Interviewer: What surface does the binder cover?

Designer: A largely hydrophobic stretch of strands, with neighboring loops, on the cytoplasmic protein USSDB7A from Gammaproteobacteria. All structures and outcomes here are computed, and none comes from an assay.

Interviewer: The target sequence is: MAIYIEYDGIEGDVTADGYAKHFAVEDFSFGVGRAISMESGNMANRESTRPSLSEVVVTKELDKSSASLFSQSVTGTKGTTVKIKFVRTGEKKIEKYLELELKNVLVSSYSVTANSEGMPTESLSLSYTEVLVSHFVFDGANANGTPYRHAYSLEKGKSV

The starting design, a three-helix minibinder of 63 residues, is: SNFMEDFSRLFEEMEREVEANEGEDPEASFQLMMSFVNVAAKAKSEDARLRGAAELLREWRAR

Structure prediction before any mutation:
């Protein structure tokens, strides 16, 4: 079981068949929250909430993508497409069972965390405007499985 | 058991729940979808992924 990221324009160190130029992540986090006003004069609107977009947070070991990801966090202003691929080892090949496609991605934060016990890990936050979630089913007629897709637009707050 | 088929079936059930509830509570529907993604990311085995996804659906349907 692994998670590979294809970041448009940024190459990582993955060499697994079919996933060259991806980078591997150790952890993926996604959450949804909403901002609640703490101002005293706004009691009537305190529950007037819209979902705030939770950024995708990933952690990974340093690799050749690290310098580019840092540069994007400092200077990047044009959104790109990022695909997050959930894979398993099948009998003959690596099999993808879930994919997130994030649209208009910016790296909103980048940090490196080290401890006394292990290799440094980097953590990055990805903002985006849309997410497309795909799952894959094997039907015997398609060696790579049949993709089924469900798209959700965070800008529109609904499926697209 | 076939993980690919079983996970896809649970995901399709989740998609039906999302479509059925989106008009009422789109934030909750999105949370369910992304909770499935988080189970896939966090679980330590294929069986744990399947059990976690099924539990999310049971909890959702019970609310």
């Amino acid at each position: 079981m692994a998670i590979y990221i294809e970041y448009d324009g940024i190459e990582g160190d993955v060499t697994a068949d079919g996933y060259a130029k991806h980078f591997a992540v150790e952890d993926f986090s996604f959450g949804v929250g909403r901002a609640i006003s703490m101002e005293s004069g706004n009691m009537a609107n305190r529950e007037s909430t819209r979902p705030s977009l939770s950024e995708v947070v990933v952690t990974k070991e340093l690799d050749k993508s690290s310098a580019s990801l840092f540069s994007q966090s400092v200077t990047g202003t044009k959104g790109t497409t990022v695909k997050i691929k959930f894979v398993r080892t099948g009998e003959k090949k690596i099999e993808k069972y879930l994919e997130l496609e994030l649209k208009n991605v910016l790296v909103s934060s980048y940090s490196v965390t080290a401890n006394s016990e292990g290799m440094p890990t980097e953590s990055l936050s990805l903002s985006y405007t849309e997410v497309l979630v795909s799952h894959f089913v094997f039907d015997g007629a398609n060696a790579n499985g049949t993709p089924y897709r469900h798209a959700y637009s965070l800008e529109k707050g609904k499926s697209v | 058991s076939n993980f690919m088929e079983d996970f896809s079936r649970l995901f399709e059930e989740m998609e039906r729940e999302v479509e059925a509830n989106e008009g009422e509570d789109p934030e909750a529907s999105f949370q369910l979808m992304m909770s499935f993604v988080n189970v896939a990311a966090k679980a330590k085995s294929e069986d744990a992924r399947l059990r976690g996804a099924a539990e999310l659906l049971r909890e959702w349907r019970a609310r």

That design is our reference until another beats it. What does Val18His/Ala41Phe do to it?

Designer: It is predicted to bind much worse. Binder His18 gains a hydrogen bond to target Tyr152, but binder Glu22 loosens its hold on target Ser159. In helix 2, Phe41 keeps alanine's neighbors, target Phe28 and Phe86, and also reaches Ile3 and Asp27. The ring may be too bulky there.

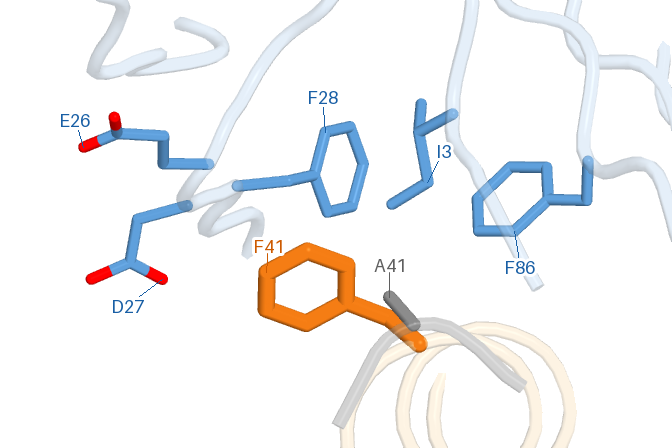
Ala41Phe near target Phe28 and Phe86, with the old side chain gray, the new one orange and target residues blue. Each close-up shows one of several predicted models, with close polar atoms joined by dashes; the text goes by what most predictions agree on, which may be fewer bonds.

Interviewer: And Glu19Met/Glu22Arg, in helix 1?

Designer: That step is predicted to be deleterious. Glu22 lies against target Lys158 and hydrogen-bonds to Ser159, whereas arginine only grazes them, perhaps repelled by the lysine. Position 19 stays peripheral.

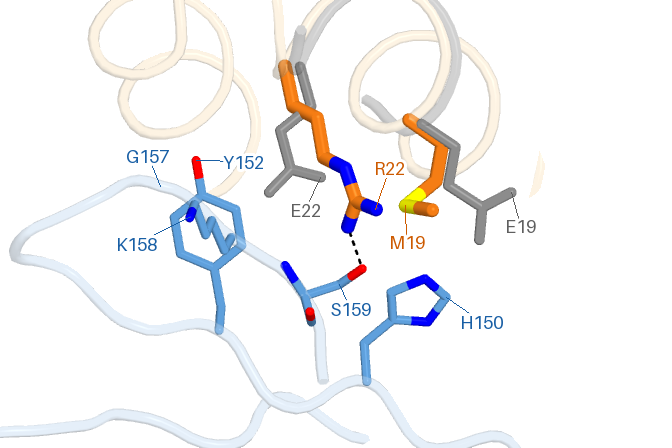
Glu19Met/Glu22Arg beside target His150, Lys158 and Ser159.

Interviewer: How does Glu22Tyr/Lys42Ser fare?

Designer: Far weaker binding is predicted. Neither new residue holds a lasting contact. Glu22's bonds go, as do Lys42's salt bridge to target Asp27 and its hydrogen bond to the Phe28 backbone.

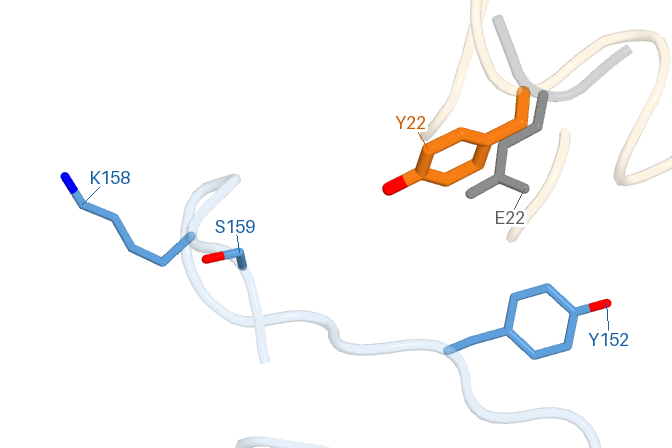
Glu22Tyr near target Tyr152, Lys158 and Ser159.

Interviewer: What about Phe3Asn/Ala41Val?

Designer: It is predicted to bind more weakly. Phe3 rests on target Met1, Arg88 and Tyr97, and the small, polar asparagine lets go of them. Val41 still meets target Phe28 and Phe86, but the binder shifts and its Met4 loses its packing.

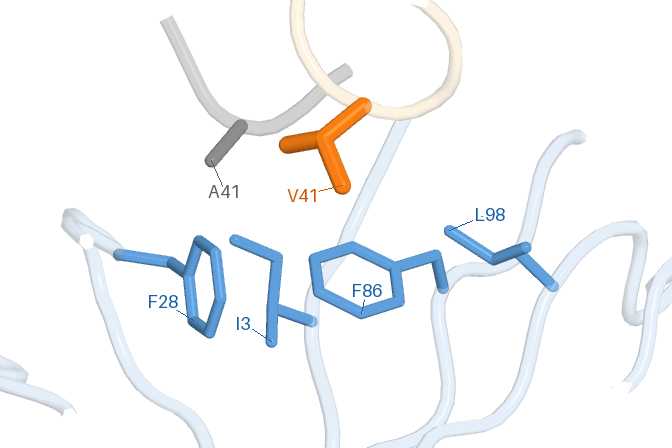
Ala41Val beside target Phe28 and Phe86.

Interviewer: Glu12Lys/Glu27Arg reverses two charges. What follows?

Designer: The pair is predicted to be damaging. Lys12 picks up target Val137, but Arg27 only brushes target Pro51, which the glutamate leans on. Nearby target Arg50 may disfavor another positive charge.

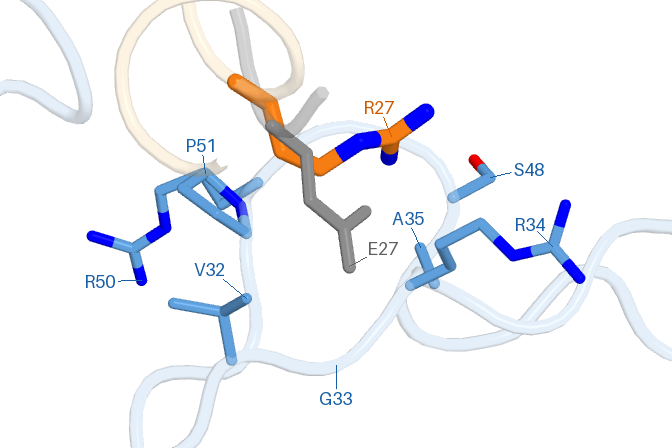
Glu27Arg near target Arg50 and Pro51.

Interviewer: And Met34Leu/Ala41Asp?

Designer: This is predicted to be strongly deleterious, and no reliable binding arrangement emerges. In the reference, Met34 touches target Phe30 and Ala41 sits against target Phe28 and Phe86. Burying a charge among those rings is plausibly costly.

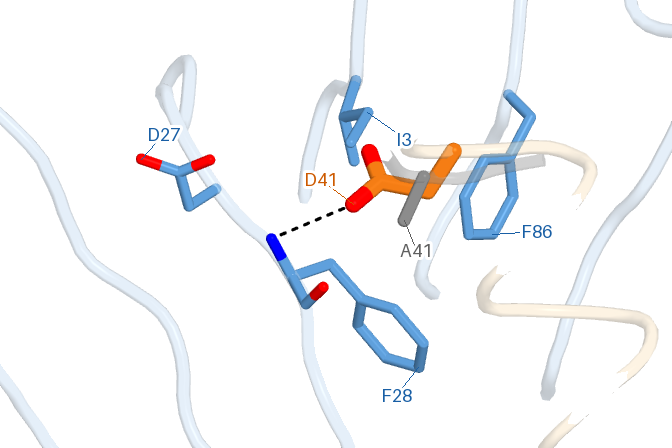
Ala41Asp among target Asp27, Phe28 and Phe86.

Interviewer: What happens with Phe11His/Glu46Gln?

Designer: It is predicted to bind far worse, with its placement uncertain. Helix 1's Phe11 covers target Leu98, Val133 and His135, a patch that probably suits polar histidine less well. In helix 3, glutamine lacks the charge for Glu46's salt bridge to target Arg88.

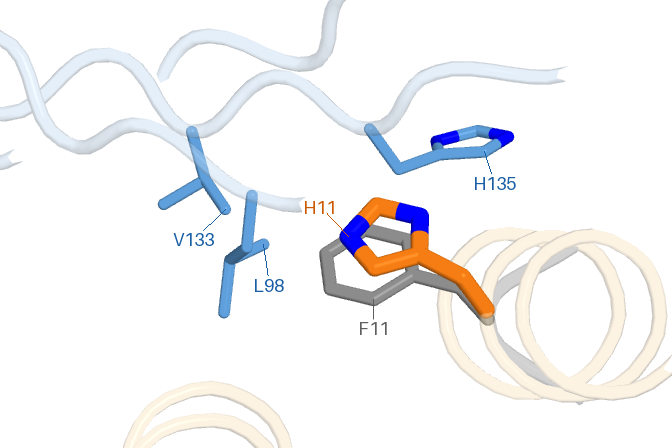
Phe11His, laid onto the earlier design's pose, beside target Leu98, Val133 and His135.

Interviewer: And Phe7Ile/Phe11Ala?

Designer: These mutations are predicted to be very damaging, leaving no dependable model of the complex. Phe7 lies on target Tyr97 and Leu98, next to Phe11. Removing both rings probably hollows out helix 1's hydrophobic face.

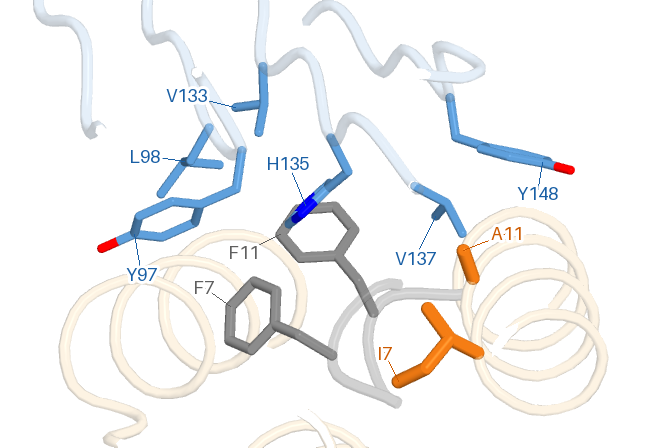
Phe7Ile/Phe11Ala near target Tyr97, Leu98, Val133 and His135.

Interviewer: What does Gln31Leu/Ala41Ile do?

Designer: Weaker binding is predicted. Leu31 keeps target Val32 and adds Pro51, while Ile41 adds target Phe30. Yet helix 1 loses hydrogen bonds to target His135 and the Ser159 backbone. Extra bulk on helix 2 may disturb how the whole binder sits.

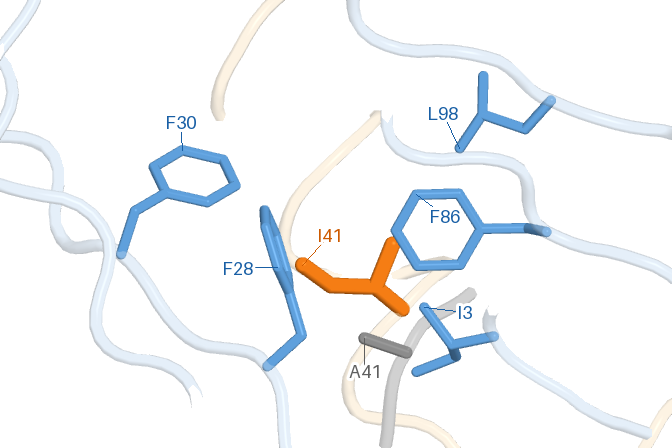
Ala41Ile among target Phe28, Phe30 and Phe86.

Interviewer: How about Ser8Ile/Val18Gln?

Designer: It is predicted to bind much more weakly, and where it would sit is unclear. Isoleucine cannot make Ser8's hydrogen bond to target His135 and may crowd target Val137. Val18 only skims target His150, though its replacement could contribute too.

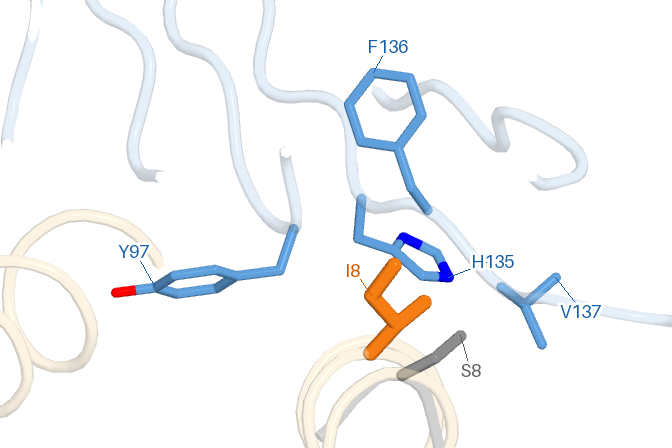
Ser8Ile, laid onto the earlier design's pose, near target His135 and Val137.

Interviewer: And Glu15Tyr/Glu22Met?

Designer: This step is predicted to be highly deleterious. Tyr15 settles more fully on target His150, and Met22 meets target Tyr152 instead of Lys158 and Ser159. That packing apparently fails to make up for the lost polar interactions.

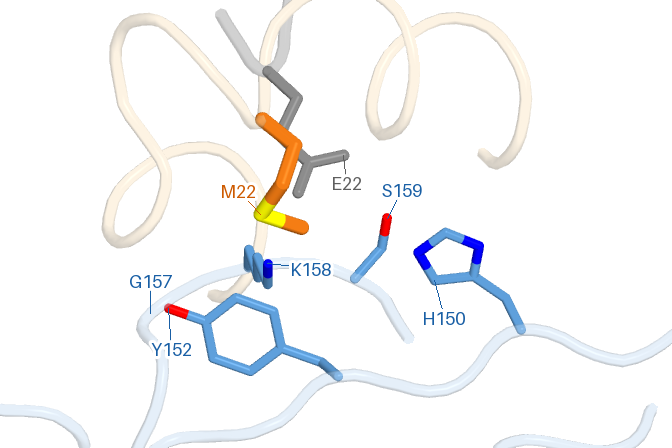
Glu22Met near target Tyr152, Lys158 and Ser159.

Interviewer: What about Glu46His/Arg49Lys, in helix 3?

Designer: It is predicted to be neutral, so the reference stays. His46 still touches target Met1 and Arg88, without the salt bridge. Lys49 keeps target Met1 but drops arginine's hydrogen bond to Tyr97. Those bonds look dispensable, or a new one from binder Glu15 to target His135 compensates.

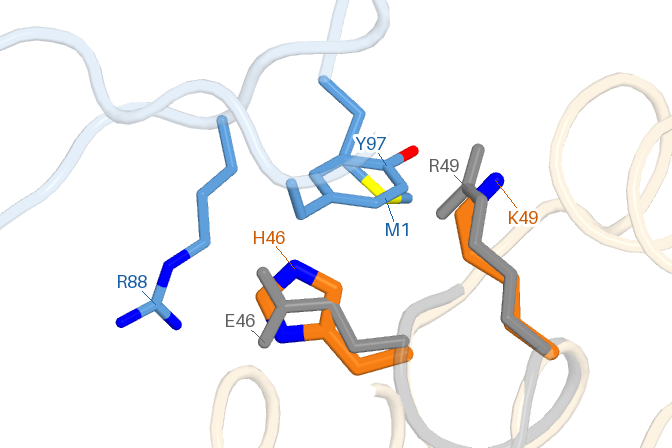
Glu46His/Arg49Lys beside target Met1, Arg88 and Tyr97.

Interviewer: And Gln31Val/Asn38Val?

Designer: The variant is predicted to bind worse. Val31 preserves the contact with target Val32, but valine's side chain cannot reproduce Asn38's hydrogen bond to the target Phe30 backbone. Binder Lys42 also loses its bond to the target Phe28 backbone.

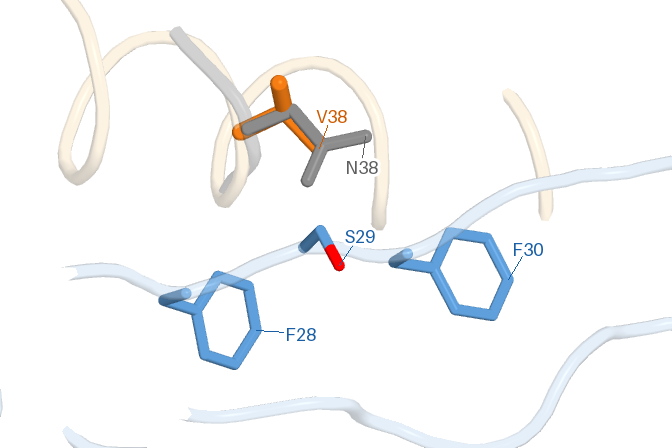
Asn38Val beside target Phe28, Ser29 and Phe30.

Interviewer: How does Gln31Met/Lys42Tyr turn out?

Designer: It is predicted to be severely damaging, with no trustworthy placement on the target. Methionine replaces the glutamine at target Val32, and tyrosine cannot form Lys42's salt bridge to target Asp27. Losing that charge is a plausible cause, though not isolated.

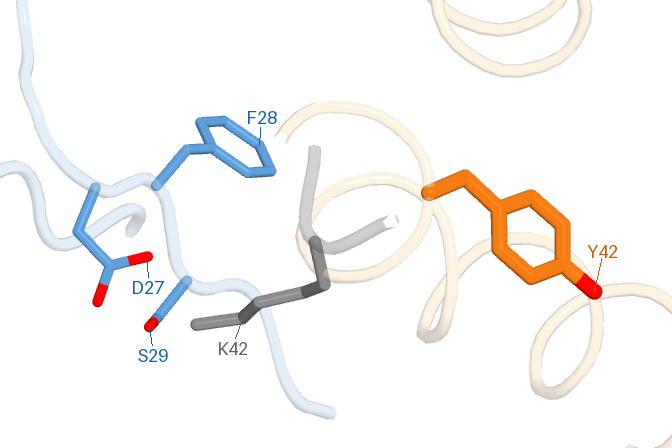
Lys42Tyr, laid onto the earlier design's pose, near target Asp27 and Phe28.

Interviewer: And Phe11Tyr/Gln31Glu?

Designer: Much weaker binding is predicted. Tyr11 retains target Leu98 and His135 but leaves Val133, perhaps because its hydroxyl suits that hydrophobic spot poorly. Glu31 stays on target Val32, while binder Lys42 loses its salt bridge.

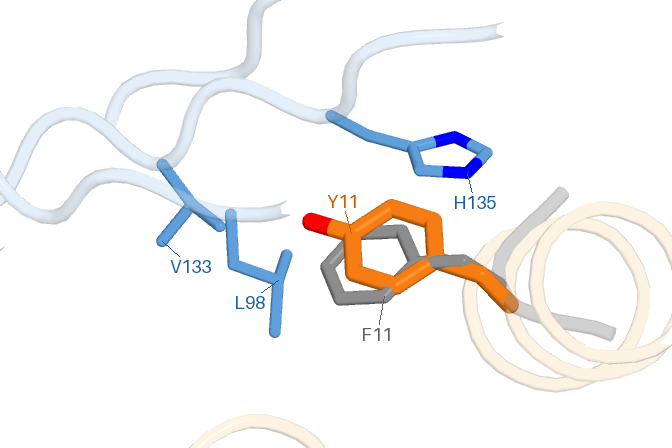
Phe11Tyr beside target Leu98, Val133 and His135.

Interviewer: What comes of Phe30Met/Glu46Asp?

Designer: It is predicted to be beneficial and becomes the reference. The binder's Phe30 contacts the target's Phe30, Val131 and Tyr152; flexible methionine instead meets Pro51, Leu53 and Leu154, which it may fit more comfortably. The shorter Asp46 leaves target Met1 but keeps the Arg88 salt bridge. Binder Glu19 now hydrogen-bonds to target Ser159 in place of Glu22. Neither mutation can take sole credit.

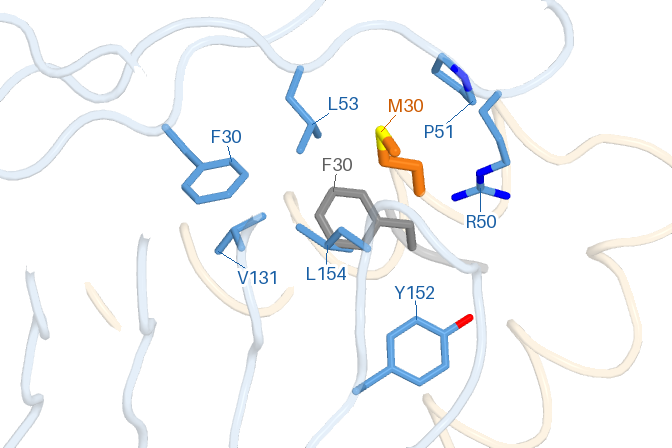
Phe30Met among target Phe30, Pro51, Leu53, Tyr152 and Leu154.

Interviewer: On that new reference, what does Met33Lys/Met34Phe do?

Designer: It is predicted to bind worse. Lys33 keeps target Tyr152 and Leu154 but loses Val133, and brings a charge to a hydrophobic patch. Phe34 adds target Gly31 and Leu53 to methionine's Phe30 and Val32, while binder Ser8 loses its bond to target His135.

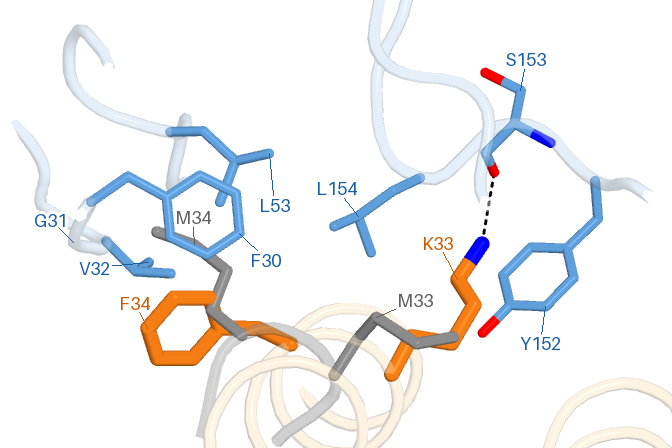
Met33Lys/Met34Phe near target Phe30, Leu53, Tyr152 and Leu154.

Interviewer: And Met34Gln/Ala40Val?

Designer: This step is predicted to be advantageous and is carried forward. Gln34 stays on target Phe30, trades Val32 for Leu154 and hydrogen-bonds to Ser54. Val40, like alanine, hardly reaches target Tyr97 and Leu98. The new bond is a likely explanation, but the mutations are not separated.

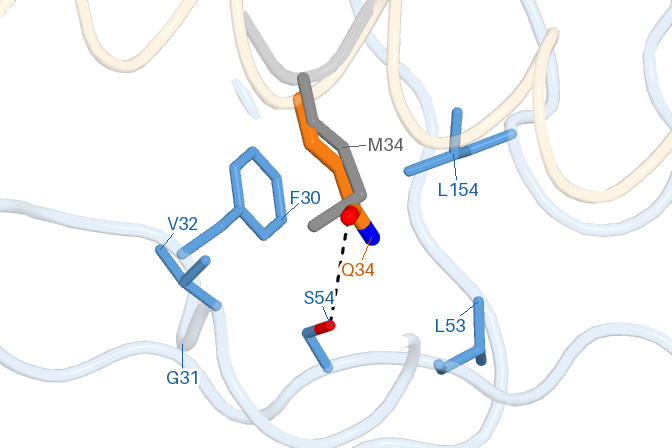
Met34Gln near target Phe30, Ser54 and Leu154.

Interviewer: Which design is best overall?

Designer: The one carrying Phe30Met/Met34Gln/Ala40Val/Glu46Asp. It is predicted to bind far more tightly than the start, with a confidently modelled interface.

Its sequence is: SNFMEDFSRLFEEMEREVEANEGEDPEASMQLMQSFVNVVAKAKSDDARLRGAAELLREWRAR

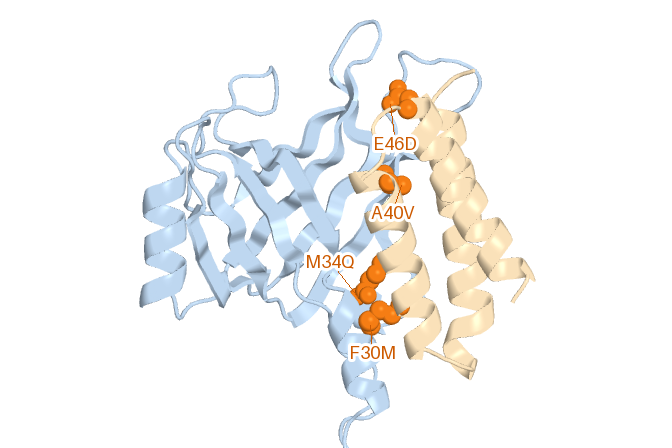
The final complex, with the target pale blue, the binder pale orange and side chains that differ from the start as orange spheres.

Interviewer: So what does this target want from a binder?

Designer: With every mutation made in a pair, single-position lessons are inferences. On helix 1, the predictions favor phenylalanines at 3, 7 and 11, covering target Tyr97, Leu98 and Val133, alongside Met4. On helix 2, they favor methionines at 30 and 33 near target Leu154, Val37 on Phe28 and Leu100, and a small alanine at 41 against Phe28 and Phe86.

Around that core they favor polar side chains with partners: Ser8 for target His135, Gln34 for Ser54, Asn38 for the Phe30 backbone and Asp46 for Arg88, although helix 3 tolerates some change. Glu22 and Lys42 seem worth keeping, even though their starting contacts do not persist in the final model.

The predictions disfavor bulk or charge at 41, a smaller or more polar residue at 11, lysine at 33, and trading hydrogen bonds for extra hydrophobic packing.